# Mutating an antibody Fv against PTS ascorbate transporter subunit IIB

The starting design was an antibody Fv that sat against the C-terminal end and neighbouring strands and loops of PTS ascorbate transporter subunit IIB from Aerococcus christensenii. All structures and binding effects described here were computed, and none was measured experimentally.

Target: MLKIVAACGNGMGSSLMVKLKIESVCQEMGIDAHIDHMSIGDAKNVYRNYDIIICSQALLHNFSQLENIKVIGLRNLLSTEEIKEKFIENDIK

Starting design: VH: EVQLQESGPSLVKPSQTLSLTCSVTGDSIRRGEWNWIRKFPGNKLEYMGYISYNGETSYNPSLESRISITRDTSKNQYYLQLNSVTTEDTATYFCARLARLFRDNYWGQGTTLTVSS VL: QAVVTQESALTTSPGETVTLTCRSSTGAAADNFYVNWVQEKPDHLFTGLIGGKGRRFPGVPARFSGSLIGDKAALTITGAQTEDEAIYFCALWYNKRWVFGGGTKLTVL

Modelled complex:
């Protein structure tokens, strides 16, 4: 089971919506995943518990020093099509 | 089915540049990380580096001054250049896809390259 | 710089269970999600066996399994067969690169 975290710099409400979109894509693609959402700072503190961090492409630099984690940046965090595209590009599933 | 095939010369003279091509079928090099690995006489593997789906490269620090990995996405090919070779660069060279999360591993058949006068 | 260490050689018999190990000089094998096991058979035939989190690649026999034991990665062959005689490499992911172990020659007598 994959462990995915949606990390957002803006209010926690929008990170919840991102989580729900990622869950929808995982269900559609047949990916067995657990998705959490949290702030960027919290994600950096607990990233060792996760396989994938998903964040805005503009915020990727916050995670550039981390090891043993896949970091995926999205231009539109709510775009189901972009999430699928990034999953395919990064060999998710 | 994903297949990787190495091609290039089998003999290179010392001080020249080694150049190899990996041709990929069954998948797009716009996805994942695409590696070069070599096997020396005596069964030692050395990881050389990768080029990723977005063109980012990462190299083994021991080779960083001499190595270049590039790609042509329109041909679905990626390339290895190793400058200033010596006889110690004699090896069998493999292109490979190594999975970090899930996807499958795929290895080329390897091409033996000898550095000799 | 991380050094990845494997047993140089192991001998087993058909039907036996054998475990190959893979240790990092930095102890990162326990934290490394991306441990890969590959099998090399004669004429440079490399086959991926086990990927990250112990996932067996498609077509790999069920007798092969990957796990973490303490700070080491482990490849277990349950009921070894004569065709399993090969060289087995592990690879660990560090700082945006793979680091291969020296390989374990498995003999099945």
């Amino acid at each position: 089971m994959l462990k995915i975290v949606a990390a957002c710099g803006n209010g926690m409400g929008s990170s919840l919506m991102v989580k729900l979109k990622i869950e929808s894509v995982c269900q559609e693609m047949g990916i067995d995943a657990h998705i959490d959402h949290m702030s960027i700072g919290d994600a950096k503190n607990v990233y060792r518990n996760y396989d994938i961090i998903i964040c805005s492409q503009a915020l990727l630099h916050n995670f550039s020093q981390l090891e043993n984690i896949k970091v995926i940046g999205l231009r539109n965090l709510l775009s189901t099509e972009e999430i699928k595209e990034k999953f395919i590009e990064n060999d998710i599933k | 089915e994903v297949q990787l095939q190495e091609s290039g010369p089998s003999l290179v003279k010392p001080s020249q540049t080694l150049s190899l091509t990996c041709s990929v079928t069954g998948d797009s090099i716009r996805r994942g990380e695409w590696n070069w690995i070599r096997k020396f006489p005596g069964n030692k593997l050395e990881y050389m580096g990768y080029i990723s789906y977005n063109g980012e490269t990462s190299y083994n620090p021991s080779l960083e001054s001499r190595i270049s990995i590039t790609r042509d996405t329109s041909k679905n090919q990626y390339y290895l250049q190793l400058n200033s070779v010596t006889t110690e660069d004699t090896a069998t060279y493999f292109c490979a896809r190594l999975a970090r999360l899930f996807r499958d591993n795929y290895w080329g058949q390897g091409t033996t390259l000898t550095v000799s006068s | 710089q991380a050094v990845v260490t494997q047993e140089s050689a192991l001998t087993t018999s058909p039907g036996e269970t054998v475990t190959l190990t893979c240790r990092s000089s930095t102890g990162a094998a326990a934290d490394n999600f991306y441990v890969n096991w590959v099998q090399e058979k004669p004429d440079h035939l490399f086959t991926g066996l086990i990927g990250g989190k112990g996932r067996r690649f498609p077509g790999v026999p069920a007798r092969f399994s990957g796990s973490l034991i303490g700070d080491k990665a482990a490849l277990t062959i349950t009921g070894a067969q004569t065709e399993d005689e090969a060289i087995y490499f592990c690879a660990l992911w560090y700082n945006k690169r793979w680091v291969f172990g020296g390989g374990t020659k498995l003999t099945v007598l």

Residues are numbered sequentially along each chain, not by an antibody scheme. In CDR-H3, heavy L101 packed against target I52, K70 and I92, heavy F102 lay on target L2, I92 and K93, and heavy R97 and R103 formed salt bridges with target D91. Further salt bridges joined heavy E33 to target K70 and light K53 to target D51. Each mutant was compared with the template, the best design up to that point.

## 1. Heavy D104T, light N32G and light V35T

Heavy D104T, light N32G and light V35T made for a much better predicted binder. Heavy 104 and light 35 had no stable target contact before or after, and light 32, which had grazed target N68, now also grazed R48. The main changes lay elsewhere: light Y34 gained hydrogen bonds with target D51 and N68, and heavy L101 reached target D51, which lost its salt bridge to light K53. Glycine may have let CDR-L1 settle closer, but no mutation was isolated. This mutant became the template.

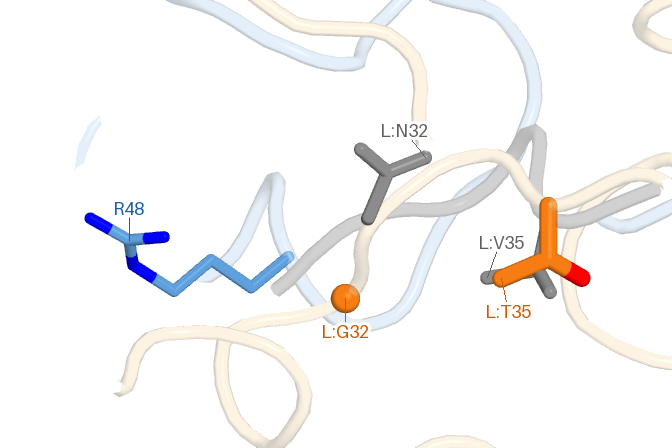
Light N32G and V35T near target R48, with the old binder laid onto the new pose (old side chains gray, new ones orange, target residues blue). These views use one predicted model apiece and draw its polar contacts as dashes; the text follows the consensus of the predictions, so the two can differ.

## 2. Heavy E33W

Heavy E33W was predicted to hinder binding severely. The CDR-H1 glutamate had paired with target K70, whereas the mutant could not be docked reliably. Tryptophan removed the charge and may have been too bulky for the site. The template was kept.

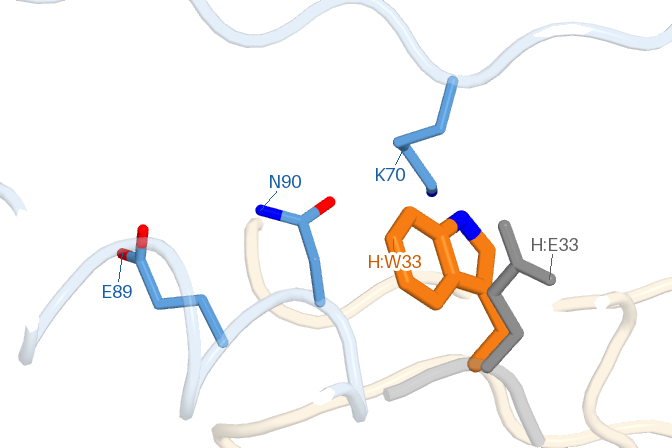
Heavy E33W laid onto the earlier pose, with target K70, E89 and N90.

## 3. Heavy E33Y, Y53F and R97Y

Bearing heavy E33Y, Y53F and R97Y, the Fv was expected to bind far less strongly. Its placement was uncertain. The mutations removed the charges that paired with target K70 and D91, along with the hydroxyl of the ring resting on target E89. An aromatic at heavy 33 may again have fitted poorly. None was retained.

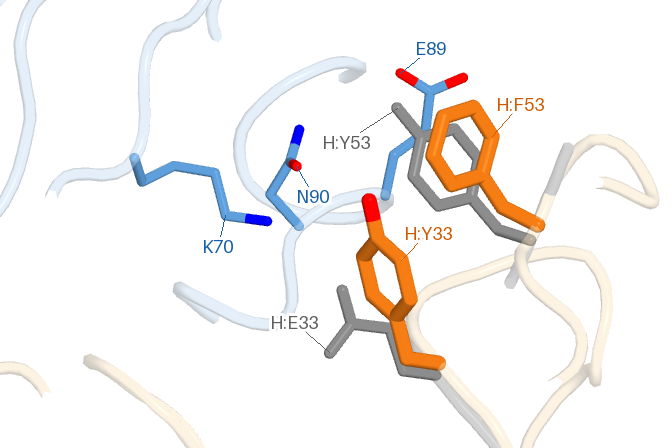
Heavy Y53F and E33Y laid onto the earlier pose, with target K70, E89 and N90.

## 4. Heavy L101V and N105G

Introducing heavy L101V and N105G raised predicted binding. Valine kept leucine's contacts with target D51, I52, K70 and I92, while heavy 105 stayed off the interface. The shorter side chain may have seated CDR-H3 better, although the two mutations were not separated. Heavy Y53 gained a hydrogen bond to target E89. The gain came despite heavy D27 approaching the like-charged target D91, heavy R103 no longer packing there, and heavy E33 losing its salt bridge, which suggested that this bridge was dispensable. Both mutations entered the template.

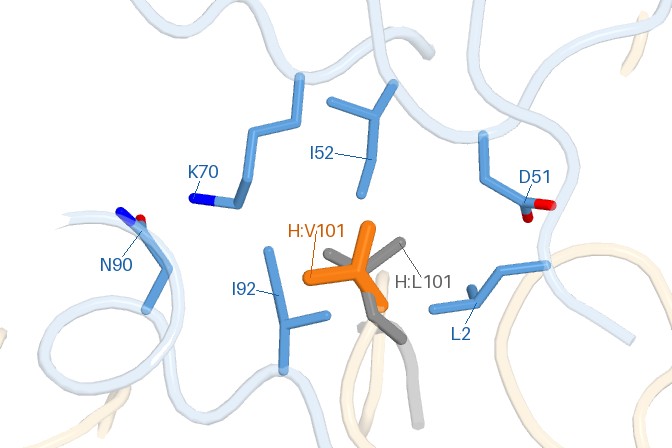
Heavy L101V among target L2, D51, I52, K70, N90 and I92.

## 5. Heavy R100Y and light D31L

Heavy R100Y with light D31L gave a much worse predicted binder. Tyrosine replaced a potentially repulsive approach to target K70 with packing, but leucine gave up a salt bridge to target R48. The pose shifted: the heavy E33 bridge returned, while heavy V101 left target I52 and heavy Y53 lost its hydrogen bond. These losses apparently outweighed the relief of like charges. The template stood.

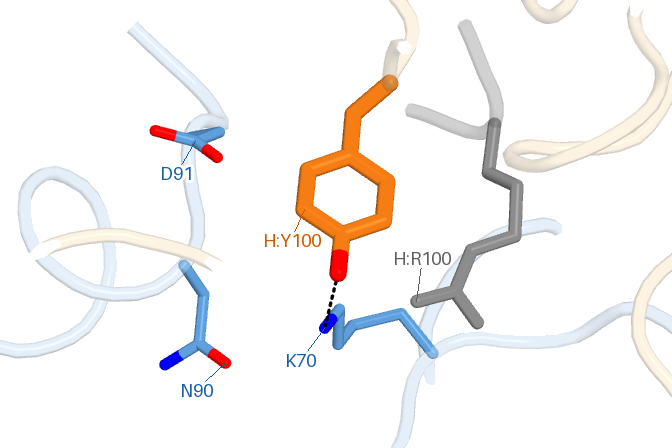
Heavy R100Y near target K70, N90 and D91.

## 6. Heavy Y53K, heavy F102G and light Y34S

In the model, heavy Y53K, heavy F102G and light Y34S greatly hindered binding. No dependable pose emerged. Heavy Y53 had engaged target E89, and heavy F102 had rested on target D91. Light Y34 had hydrogen-bonded to the backbone of target D51 and K70 while packing on N68 and I69, a span that serine was probably too short to cover. With three rings lost together, the cost could not be apportioned, and the mutant was dropped.

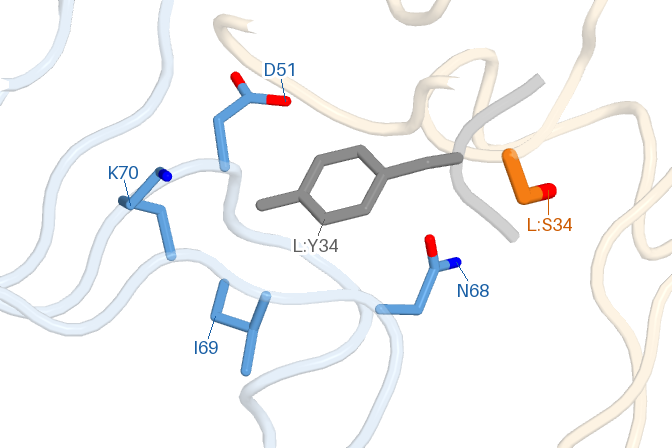
Light Y34S with target D51, N68, I69 and K70.

## 7. Light G32Y

With light G32Y, the Fv was predicted to bind much more weakly. Glycine had only brushed target R48 and N68, yet tyrosine left the complex without a reliable pose. This position may need glycine's small size or backbone flexibility. Glycine was kept.

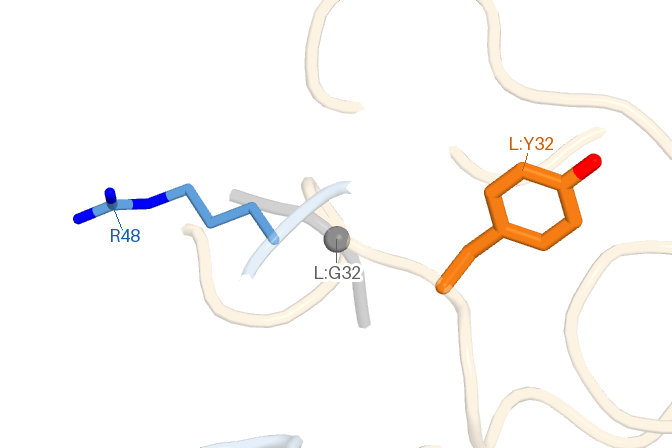
Light G32Y laid onto the earlier pose beside target R48.

## 8. Heavy F102S

Introducing heavy F102S increased computed binding. Phenylalanine had simply packed against target D91, whereas serine kept that contact and added a hydrogen bond. A small hydroxyl-bearing side chain plausibly suited the carboxylate better than a nonpolar ring. Light R55 also gained contact with target M1. The mutation was carried forward.

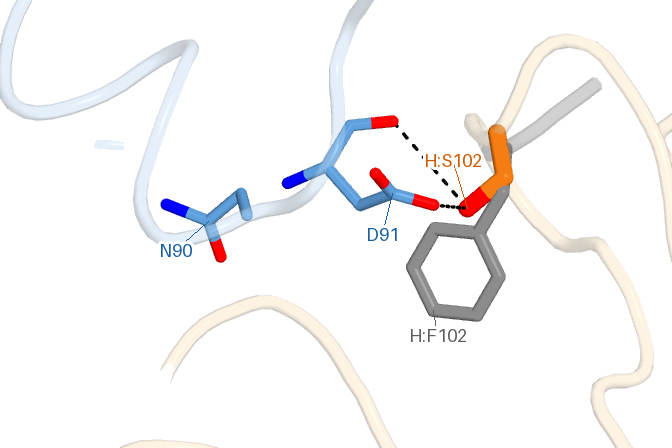
Heavy F102S beside target N90 and D91.

## 9. Heavy R97H and light G32N

Heavy R97H and light G32N made for a far poorer binder in the prediction. The mutant had no well-defined pose. Histidine, shorter and mostly neutral, was unlikely to preserve arginine's salt bridge with target D91, and asparagine restored a side chain near target R48 and N68. Either could have been responsible, and neither was adopted.

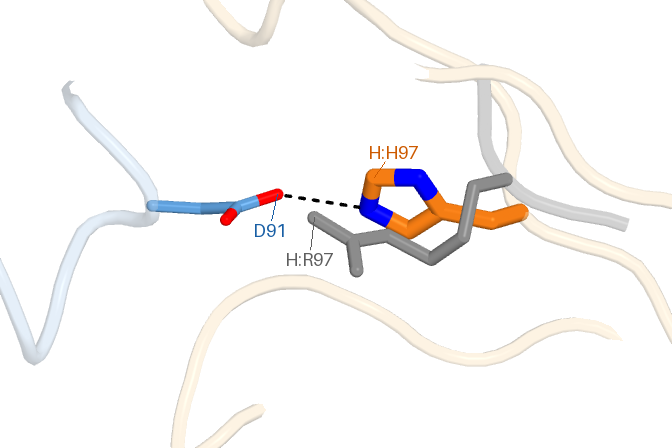
Heavy R97H beside target D91.

## 10. Heavy R97Y and light Y34A

Heavy R97Y with light Y34A was expected to impair binding sharply. Tyrosine at heavy 97 still reached target D91, but traded the salt bridge for a hydrogen bond and packing. Alanine lost all of light Y34's contacts with target D51, N68, I69 and K70, and light K53 lost a hydrogen bond to the backbone of target N68. Recovery of the heavy E33 bridge evidently did not compensate. The template was unchanged.

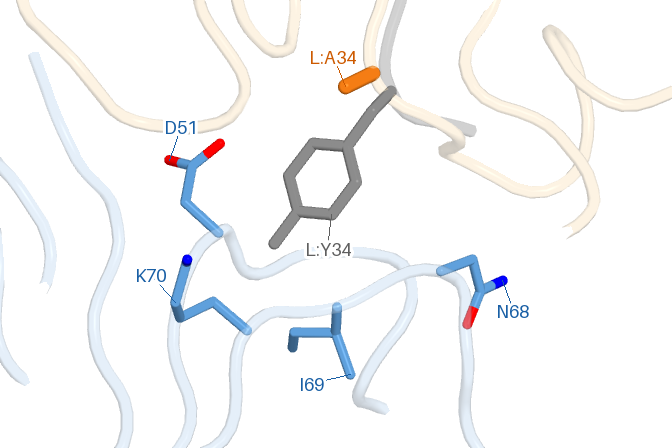
Light Y34A with target D51, N68, I69 and K70.

## 11. Light D31G and F33Y

Carrying light D31G and F33Y, the Fv bound with about the same predicted strength. Light D31 only skimmed target R48 in this template, as did glycine, so little was lost with the charge. Tyrosine packed more fully on target N68 than phenylalanine had, without a net benefit. The pair was not taken forward.

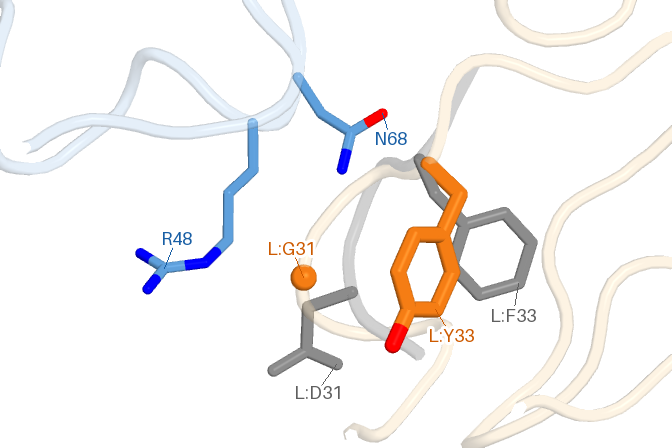
Light D31G and F33Y near target R48 and N68.

## 12. Heavy S102F and light G32N

Introducing heavy S102F and light G32N lowered modelled binding greatly. Phenylalanine gave up the hydrogen bond to target D91, and asparagine grazed target R48 but no longer N68. Light K53 and R55 lost packing on target Y50 and M1, respectively. The drop exceeded the earlier gain from serine, suggesting that losing glycine also contributed. Both reversions were discarded.

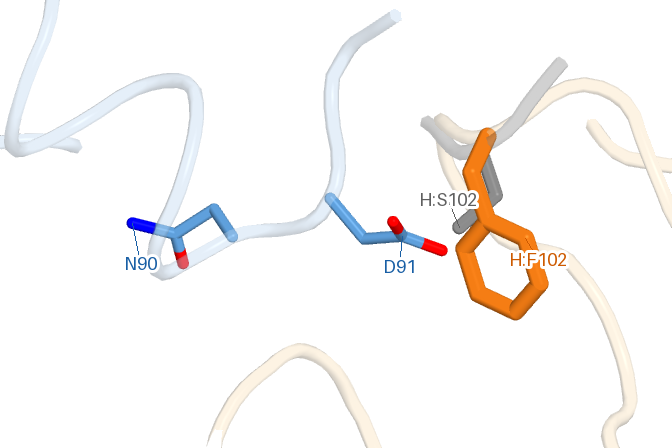
Heavy S102F beside target N90 and D91.

## 13. Heavy V101L, heavy R103L and light Y94F

Heavy V101L, heavy R103L and light Y94F yielded a much weaker predicted binder. The pose moved, and heavy L101 merely brushed target I92 where valine had been well packed. Heavy 103 lost faint contacts with target D91 and K93, as did light 94 with target E67. Hydrogen bonds from heavy S102 to target D91 and from light Y34 to target D51 also disappeared. Leucine had packed well at heavy 101 in earlier designs, so its size alone did not explain the result. The template was retained.

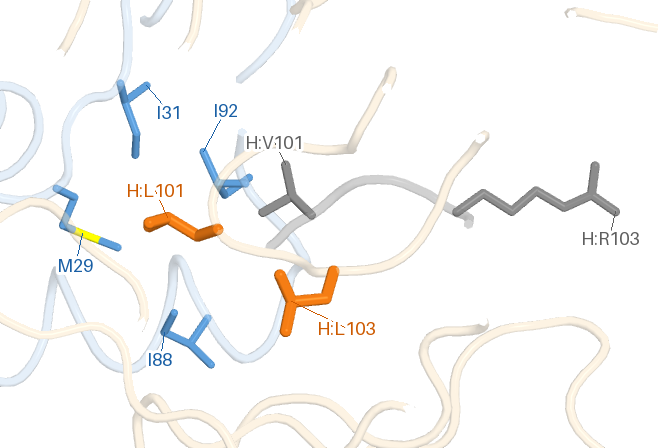
Heavy V101L and R103L, with the old binder laid onto the new pose, and target M29, I31, I88 and I92.

## 14. Light N95G

Light N95G was predicted to be essentially binding-neutral. Asparagine and glycine both made only glancing contact with target E67, so this CDR-L3 side chain probably contributed little. The mutation was not adopted.

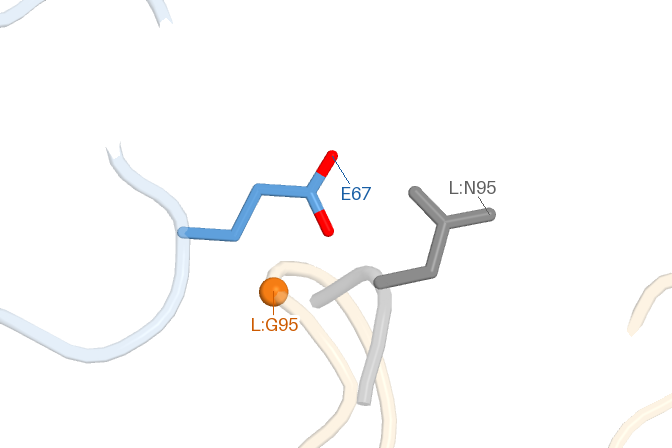
Light N95G near target E67.

## 15. Heavy V101N and light W93G

Bearing heavy V101N and light W93G, the Fv was expected to bind far less tightly. It could not be placed with confidence. Asparagine put a polar amide where valine had met target I52 and I92, and glycine removed the ring that packed on target N68. Both plausibly cost packing, and the template stayed.

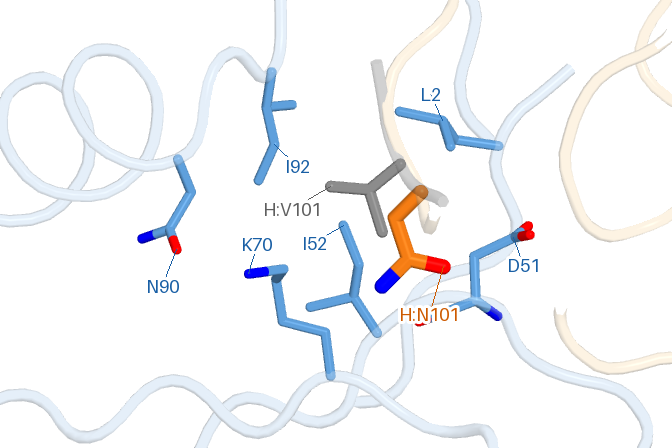
Heavy V101N laid onto the earlier pose, with target L2, D51, I52, K70, N90 and I92.

## The best design and the target's preferences

Mutant 8 was the best design, with a confidently modelled interface and far better predicted binding than the start. It carried heavy L101V, F102S, D104T and N105G, and light N32G and V35T.

Final design: VH: EVQLQESGPSLVKPSQTLSLTCSVTGDSIRRGEWNWIRKFPGNKLEYMGYISYNGETSYNPSLESRISITRDTSKNQYYLQLNSVTTEDTATYFCARLARVSRTGYWGQGTTLTVSS VL: QAVVTQESALTTSPGETVTLTCRSSTGAAADGFYTNWVQEKPDHLFTGLIGGKGRRFPGVPARFSGSLIGDKAALTITGAQTEDEAIYFCALWYNKRWVFGGGTKLTVL

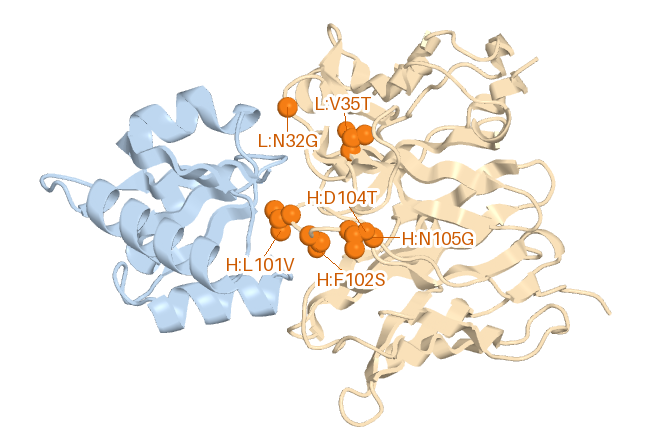
The final complex, with the target pale blue, the binder pale orange and side chains that differ from the start as orange spheres.

The predictions favored a compact hydrophobic residue at heavy 101 against target I52 and I92, and polar partners for target D91: arginine at heavy 97 and serine at heavy 102. On the light chain, they favored glycine at 32 and tyrosine at 34, which engaged target D51 and N68 through K70. Heavy Y53 on target E89, light W93 on target N68, light K53 on the target backbone and light R55 paired with target D51 completed the main contacts. Of these preferences, only light G32 and heavy S102 were supported by single mutations.

Light 31, 33 and 95 tolerated some change without predicted gain. The models argued against aromatics at heavy 33, added side chains at light 32, and combinations that truncated light Y34, replaced heavy R97 or disturbed the packing of heavy V101.